# An antibody Fv against a nuclear transport factor 2 family protein

The starting design was an antibody Fv, with a heavy chain (HC) and a light chain (LC), modelled on a nuclear transport factor 2 family protein from Pseudomonadota. All structures and binding outcomes here were predicted, with no experimental measurements behind them.

Target: MSPNATWTEAAGFPYAGTYTSAEEIIANVFQRLATEWTDYQAKTHTFLADGNYVAAFGIYSGVYKITGKAMTASFAHLYRLEDGKIMTMEQYVDSASVMSALA

Starting design: VH: QVQLVQSGAEVKKPGSSVKVSCKASGYTFTDRALHWVRQAPGQGLEWMGVIWAANGKTDYNQRFKGRVTITADESTSTAYMELSSLRSEDTAVYYCARLAFSPSDGDYWGQGTLVTVSS VL: DIVMTQTPLSLSVTPGQPASISCRSSRSLVTFYGIEYLHWYLQKPGQSPQLLIYKVSNRYIGVPDRFSGSGSGTDFTLKISRVEAEDVGVYYCSQIDEGPMTFGQGTKLEIK

In silico complex, binder last:
Amino acid sequence: MSPNATWTEAAGFPYAGTYTSAEEIIANVFQRLATEWTDYQAKTHTFLADGNYVAAFGIYSGVYKITGKAMTASFAHLYRLEDGKIMTMEQYVDSASVMSALA
Amino acid sequence: QVQLVQSGAEVKKPGSSVKVSCKASGYTFTDRALHWVRQAPGQGLEWMGVIWAANGKTDYNQRFKGRVTITADESTSTAYMELSSLRSEDTAVYYCARLAFSPSDGDYWGQGTLVTVSS
Amino acid sequence: DIVMTQTPLSLSVTPGQPASISCRSSRSLVTFYGIEYLHWYLQKPGQSPQLLIYKVSNRYIGVPDRFSGSGSGTDFTLKISRVEAEDVGVYYCSQIDEGPMTFGQGTKLEIK
């Protein structure tokens, strides 16, 4: 990831926001997924590329530790690349399915 | 109809182990976590740990210093709690529970298992 | 671990009178997404605990509307607007987060 890259988690996702450093992404997204969920997975099934853009489509799955409830949610990640480095990532996700595990 | 049915009362010597079973019925066993909670005579509730039946992962109250082990057998829809190196202070009623968080959940507790550690 | 502190620890109430039980957590229970996993249980004599209130203020199915929960952050209250004989028992607040679940010490409610 580029030092100036942005990483956007969709509105309605538990960790929604735009993060501008690797430290922020780890602390606010990846570490929270690792601690609050058991078996959280993001499995891609389709990639599309055009120019500097890559779109990845897949399914999240996991069990929210507090409630013990499982979810599956469709997602898309839109990456913009420059010189082989990620400059932006935008998440699009079925947030209702994700949030059902917290309910 | 959801039920959690626990194994019967036990009398144990200090230093031994006890294994309490909790058989779940009326729901898909892997859809929810099961918690273990104990209550010493005249005392409050103390959480012991949890198992996420979907993957068998567990978490424990550190006060037990590794003496507690929680397992599950999906084929029989049964969770187990084993407490080792028993002390007189471990005399308690032991409960398994499936907790509720929404209107569509149900709150279900086993009937409790009295474990008495004499001496 | 989050310490849950209940007051009072014992309560003696004339039938028909109100009762109020306080529960305080050692740190805020508000999650990033605004949900507070604070529950209230009643344990009647000789029985397993039973849920009264989940997530601060939601009455569990079959719980009479004379029971209400309120609060936010670190301070939570269970109120019984008019105590009845069937309300006798020990009341516990609880919290659950990604770490251990913890309970208050319990409040024993008795009828005068």

Residues are numbered sequentially along each chain, not by an antibody scheme. The HC lay against target Thr38, Asp39 and the stretch from Lys65 to Lys69. The LC covered target Pro14, Tyr64 and the helical residues Arg32, Glu36 and Leu102, and both chains met at target Ile66. Each step mutated the current lead, the best design so far, and was compared with it.

## The heavy-chain loops and LC CDR3

Step 1 introduced HC R32S/W52L/D105W. HC Arg32 had rested against target Lys69 despite their like charges, and HC Asp105 had formed a salt bridge with that lysine. HC Trp52 had packed against target Thr38 and Lys65, hydrogen bonding to the latter's backbone. The variant scored far below the starting design. No reliable pose emerged, and no single mutation could be blamed.

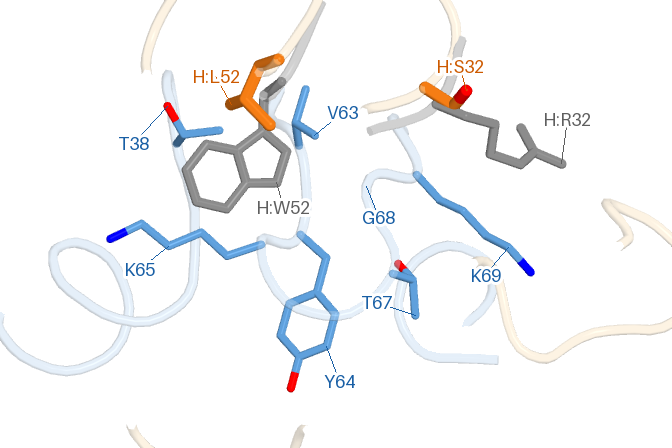
HC W52L and R32S overlaid on the earlier pose near target Thr38, Lys65 and Lys69, with old side chains gray, new ones orange and target residues blue. The close-ups each come from a single predicted structure, whose polar contacts are dashed; the text follows the consensus of the predictions, so the two can differ.

In step 2, LC M101L replaced a methionine with no steady target contact. The result was a poorer predicted binder. Leucine made no steady contact either, but LC Tyr33 lost its hydrogen bond to target Glu36, suggesting an indirect effect.

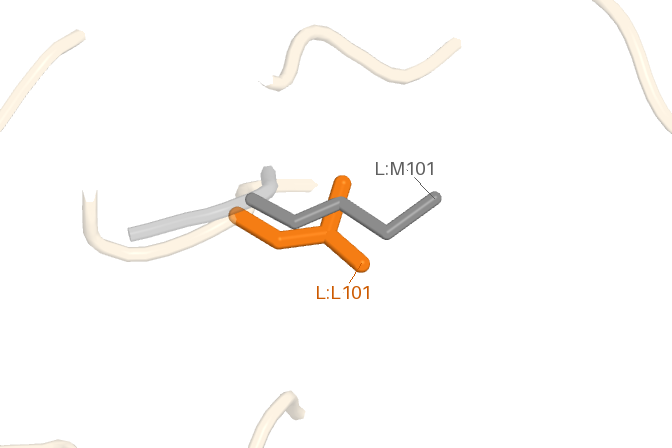
LC M101L, with no target residue near enough to draw.

Step 3, HC W52Y/F101V/D105E, altered the same tryptophan and aspartate along with HC Phe101, which had packed against target Ile66 and Thr67. This was computed to be highly unfavorable, and the placement of the Fv became uncertain. Two smaller side chains and a longer acid may together have spoiled the fit.

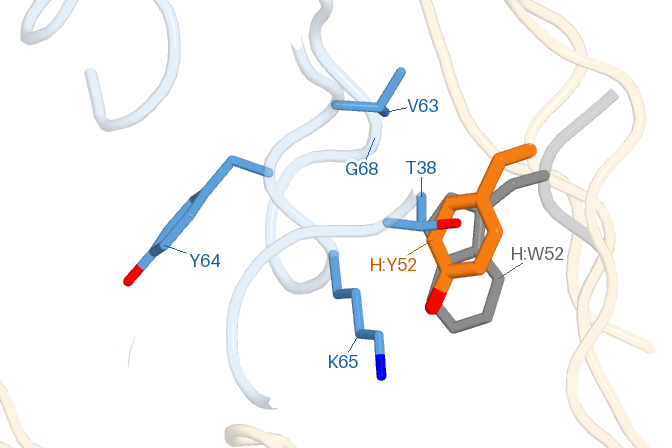
HC W52Y beside target Thr38, Tyr64 and Lys65.

Step 4 combined HC R32Q/N55H with LC E98D. Besides the arginine beside target Lys69, it replaced HC Asn55, hydrogen bonded to target Thr38 and Asp39, and LC Glu98, which lay against target Glu36. The combination was expected to reduce affinity sharply. Without a dependable pose, the cause remained unresolved.

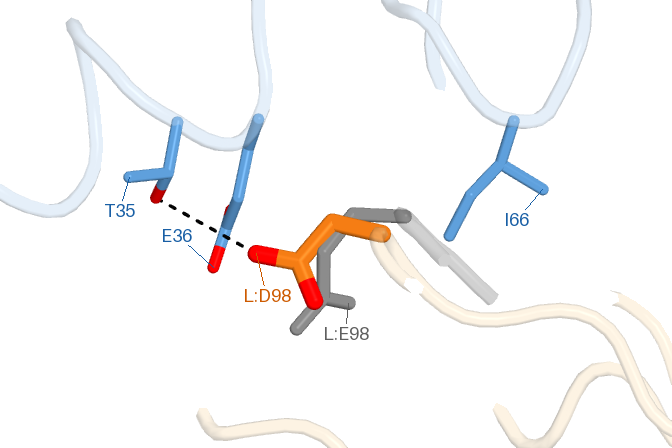
LC E98D near target Thr35, Glu36 and Ile66.

Step 5 made HC W52E alone, at the contact with target Thr38 and Lys65. It scored far below the current lead and had no convincing pose. Tryptophan probably supplied a combination of broad surface and hydrogen bond donor that glutamate lacked, as did the leucine and tyrosine tried earlier.

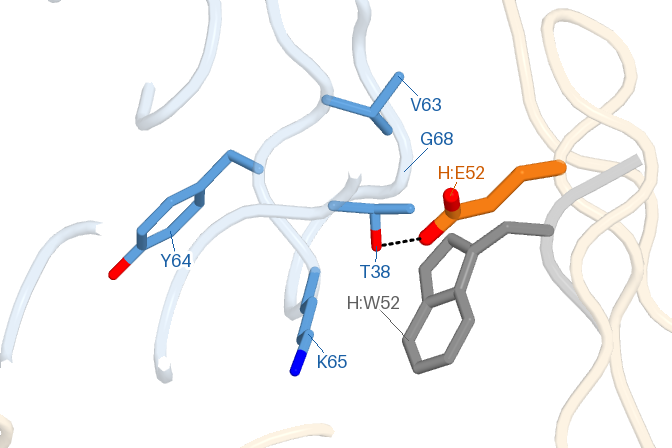
HC W52E beside target Thr38, Tyr64 and Lys65.

Step 6 joined HC D31E to LC D97L/P100R. HC Asp31 had grazed target Gly68 and Lys69, LC Asp97 had brushed target Ile66, and LC Pro100 had made no steady contact. This better predicted binder became the current lead, carrying all three mutations forward. The new side chains remained just as peripheral. LC Tyr33, however, gave up hydrogen bonds to target Glu36 and Tyr64 and packing on Leu102, instead bonding to the Gly12 backbone and packing on Met99. The benefit may have been indirect and could not be assigned to one mutation.

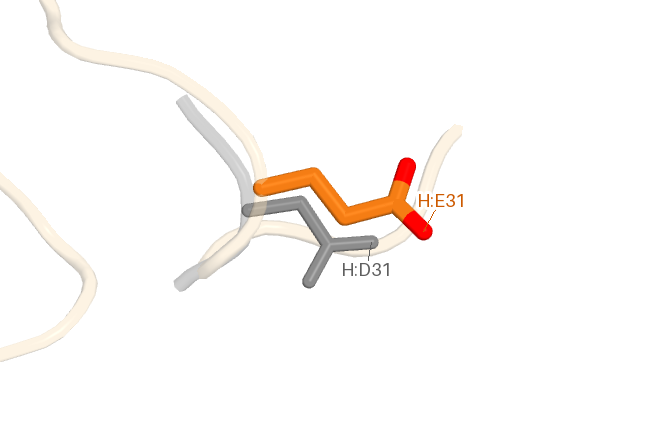
HC D31E, with no target residue within drawing range.

## HC CDR3 and LC CDR1

Step 7, HC D105S, replaced the salt-bridge partner of target Lys69. The mutation was computed to be unfavorable. Serine made no steady contact, and HC Phe101 lost its packing on target Ile66 and Thr67, although HC Ala54 reached target Val63. The charge pair probably helped hold the loop in place.

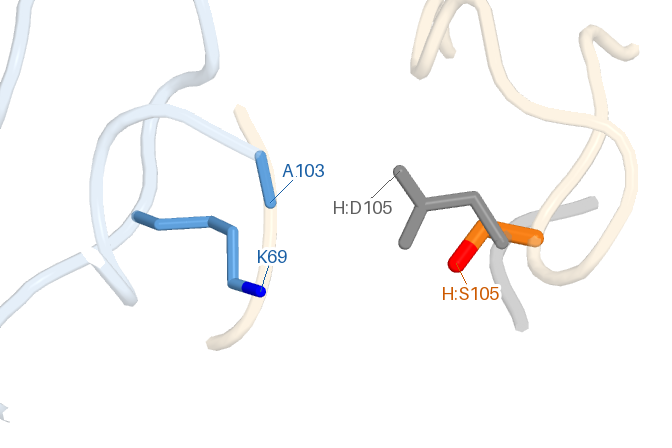
HC D105S near target Lys69 and Ala103.

In step 8, HC A53P accompanied LC Y33F/E36T. Of the old residues, only LC Tyr33 had steadily touched the target, at Gly12 and Met99. The variant scored below the current lead. Phenylalanine packed against both but made no hydrogen bond, while the other positions stayed out of contact. The missing hydroxyl was a plausible cause, though it was not tested alone.

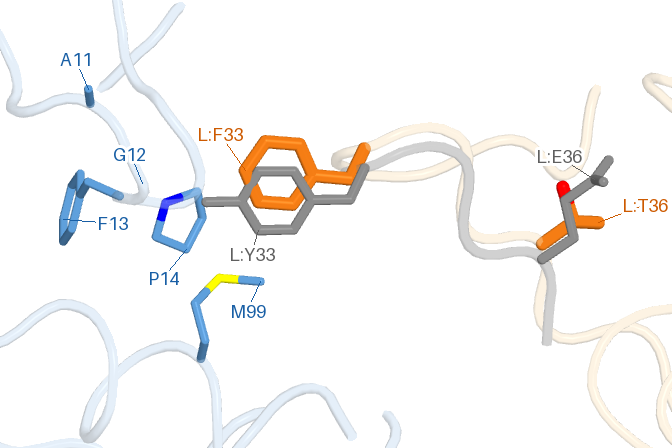
LC Y33F/E36T near target Gly12, Pro14 and Met99.

Step 9 was LC Y37S. The tyrosine had packed against target Tyr64 and Ile66 and hydrogen bonded to the Leu102 backbone. Predicted affinity fell steeply, and no trustworthy pose remained. Serine has a hydroxyl too, but was presumably too short to reach the backbone or cover the hydrophobic surface.

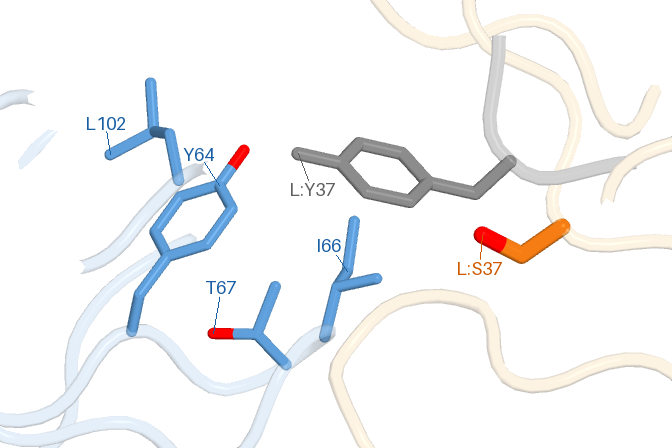
LC Y37S facing target Tyr64, Ile66 and Leu102.

## Around target Ile66 and Thr38

Step 10, HC F101Y, added a hydroxyl to the ring lying on target Ile66 and Thr67. It gave a poorer predicted binder. Yet tyrosine kept that packing and bonded to the Ile66 backbone, and LC Glu98 gained contact with target Thr35. The contacts did not explain the loss; stripping water from the hydroxyl may have cost more than the bond repaid.

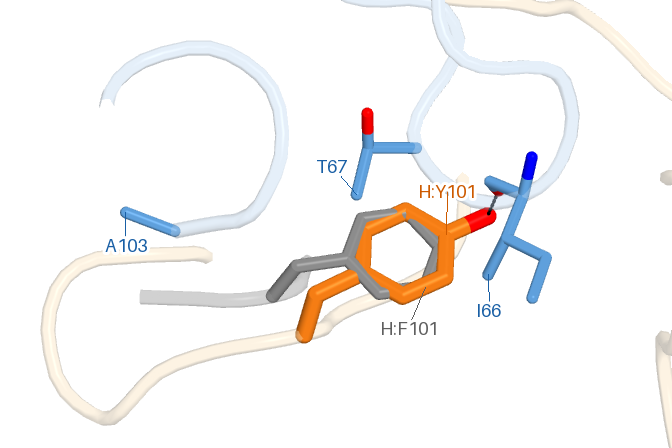
HC F101Y beside target Ile66, Thr67 and Ala103.

Step 11, LC I96F, enlarged a residue that only skimmed target Ile66 in the current lead. The variant scored about level and was not retained. Phenylalanine touched just as lightly, so its extra bulk apparently went unused.

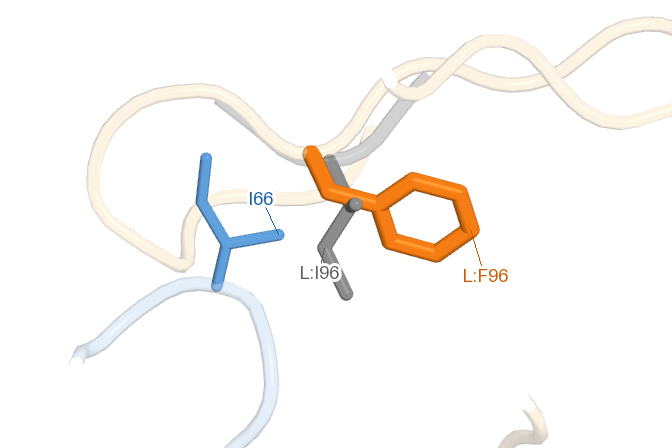
LC I96F near target Ile66.

In step 12, HC N55D replaced the amide hydrogen bonded to target Thr38 with a carboxylate. This was computed to be strongly unfavorable. Aspartate kept the bond and packed on Thr38, while LC Tyr33 shifted from target Gly12 and Met99 back to Tyr64 and Leu102. Repulsion from nearby target Asp39 was a likely cause.

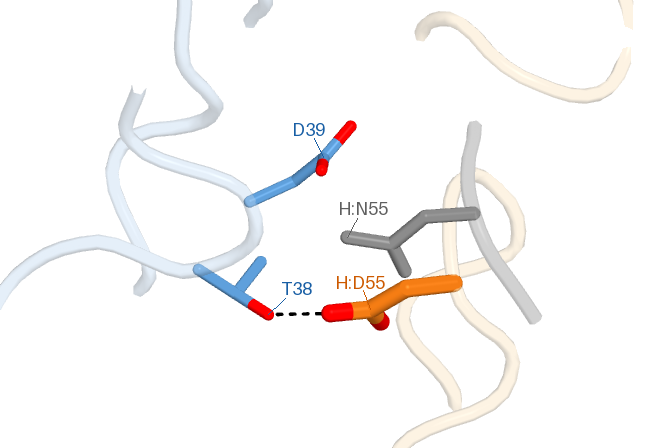
HC N55D beside target Thr38 and Asp39.

## The light-chain loops and their neighbors

Step 13 introduced LC Y37I/L97Y/E98D. LC Tyr37 had linked target Tyr64, Ile66 and Leu102; LC Leu97 had grazed Ile66, and LC Glu98 had brushed Thr35, Lys65 and Ile66. The variant was a much poorer predicted binder, with no well-defined pose. Losing the tyrosine may have been enough, as in step 9, but the other mutations could have contributed.

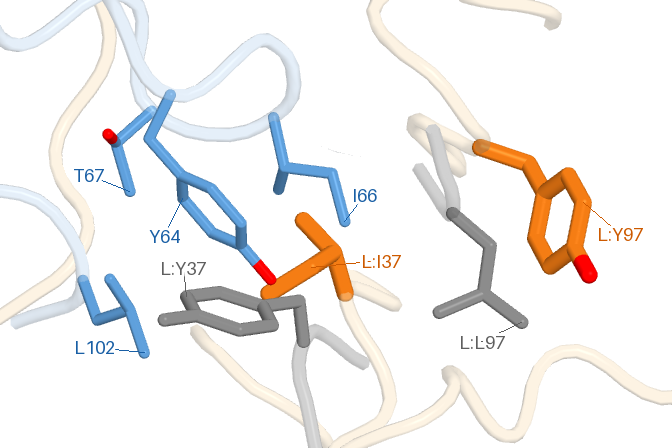
LC Y37I/L97Y near target Tyr64, Ile66 and Leu102.

Step 14 paired HC D105T with LC Y33L/L97I, changing the residues that met target Lys69, Gly12 and Met99, and, lightly, Ile66. These mutations were expected to reduce affinity. The threonine and isoleucine made no steady contact and the leucine only skimmed Met99, though LC Glu98 packed on target Thr35. Loss of both the salt bridge and the backbone hydrogen bond probably mattered, consistent with steps 7 and 8.

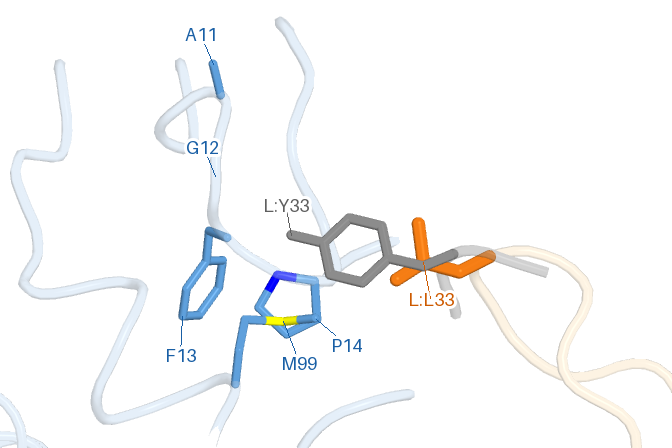
LC Y33L near target Gly12, Pro14 and Met99.

Step 15, LC Y37F/L97V/E98L, revisited the tyrosine bonded to target Leu102 and the two light contacts near Ile66. It scored far below the current lead. LC Phe37 retained only the Ile66 packing, LC Val97 still grazed that residue, and LC Leu98 lay against target Glu36. LC Tyr33 also lost its bond to target Gly12. Position 37 seemed to need both ring and hydroxyl, although the accompanying mutations clouded that inference.

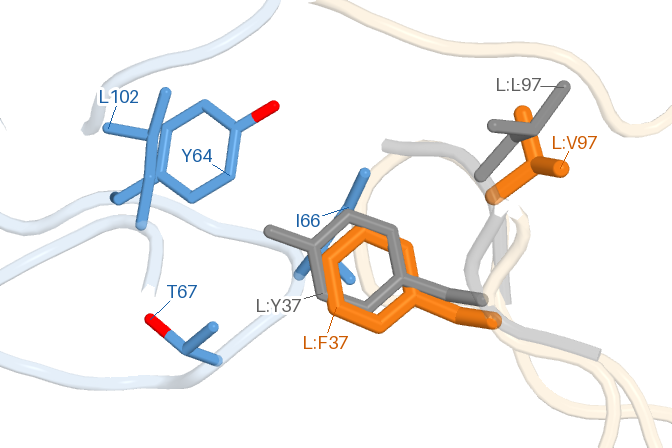
LC Y37F/L97V near target Tyr64, Ile66 and Leu102.

Step 16 made LC F32I, where the ring had packed against target Pro14, Tyr15 and Leu102. The mutation was expected to enhance affinity and was carried into the current lead. Isoleucine kept those contacts and added target Tyr64. LC Tyr33 gained packing on target Gly12 and Phe13, and HC Ser102 on target Ala103. The smaller, branched side chain probably let the loops settle closer.

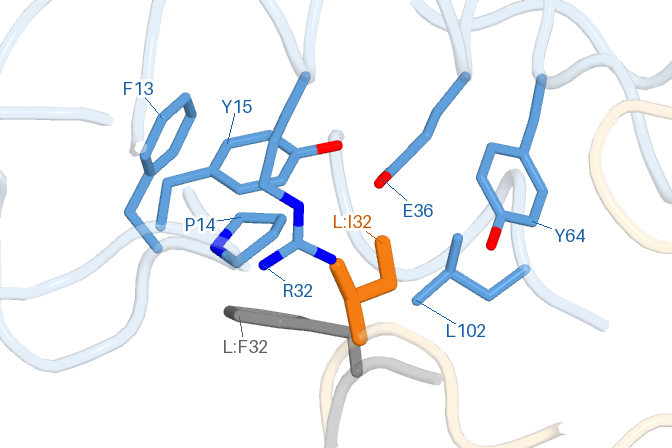
LC F32I among target Pro14, Tyr15, Tyr64 and Leu102.

Step 17 combined HC E31K with LC I32F/I35L. HC Glu31 had grazed target Gly68 and Lys69, LC Ile32 had occupied the patch just described, and LC Ile35 had packed on target Leu102. The variant was computed to be far less favorable. LC Phe32 lay against target Tyr15, Asn28 and Arg32, LC Leu35 scarcely reached Leu102, and LC Tyr33 left Gly12 and Phe13 to bond with Tyr64. New backbone hydrogen bonds, from HC Lys31 to target Ala70 and HC Ala33 to target Gly68, did not compensate. The restored phenylalanine probably explained some of the loss, with the remainder unassigned.

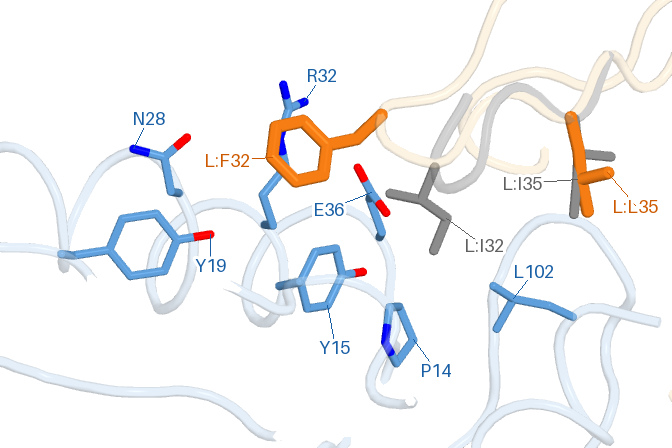
LC I32F/I35L near target Tyr15, Arg32 and Leu102, with the earlier binder overlaid on the new pose.

## The interface as a whole

The best design came from step 16 and carried HC D31E and LC F32I/D97L/P100R. It scored far above the starting design and had a confidently modelled interface.

Final design: VH: QVQLVQSGAEVKKPGSSVKVSCKASGYTFTERALHWVRQAPGQGLEWMGVIWAANGKTDYNQRFKGRVTITADESTSTAYMELSSLRSEDTAVYYCARLAFSPSDGDYWGQGTLVTVSS VL: DIVMTQTPLSLSVTPGQPASISCRSSRSLVTIYGIEYLHWYLQKPGQSPQLLIYKVSNRYIGVPDRFSGSGSGTDFTLKISRVEAEDVGVYYCSQILEGRMTFGQGTKLEIK

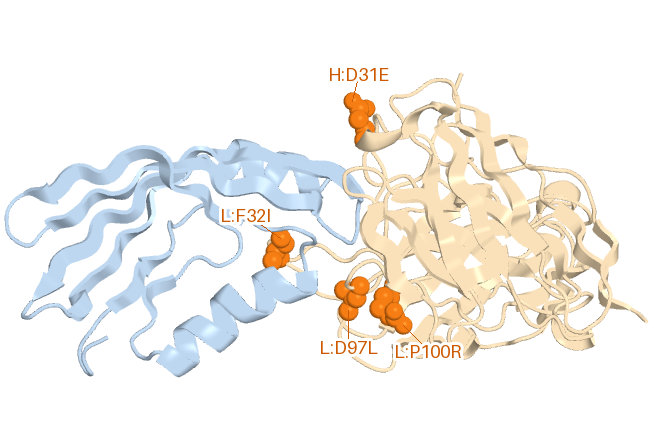
The final complex, with the target pale blue, the binder pale orange and side chains differing from the start as orange spheres.

On the heavy chain, the predictions favored tryptophan at 52 against target Thr38 and Lys65, neutral asparagine at 55, phenylalanine at 101 over Ile66 and Thr67, and aspartate at 105 opposite Lys69. On the light chain, they favored compact, hydrophobic isoleucine at 32 among target Pro14, Tyr15, Tyr64 and Leu102, and tyrosine at 37, spanning Tyr64 and Ile66 to reach the Leu102 backbone. LC Tyr33, bonded to the target Gly12 backbone, also appeared worth keeping, though it was never mutated alone.

The predictions argued against an acid near target Asp39, shrinking HC Trp52 or LC Tyr37, neutralizing HC Asp105, and adding a hydroxyl to HC Phe101. They also favored judging the whole interface, since an extra hydrogen bond did not ensure a gain and residues that hardly touched the target could still change the outcome.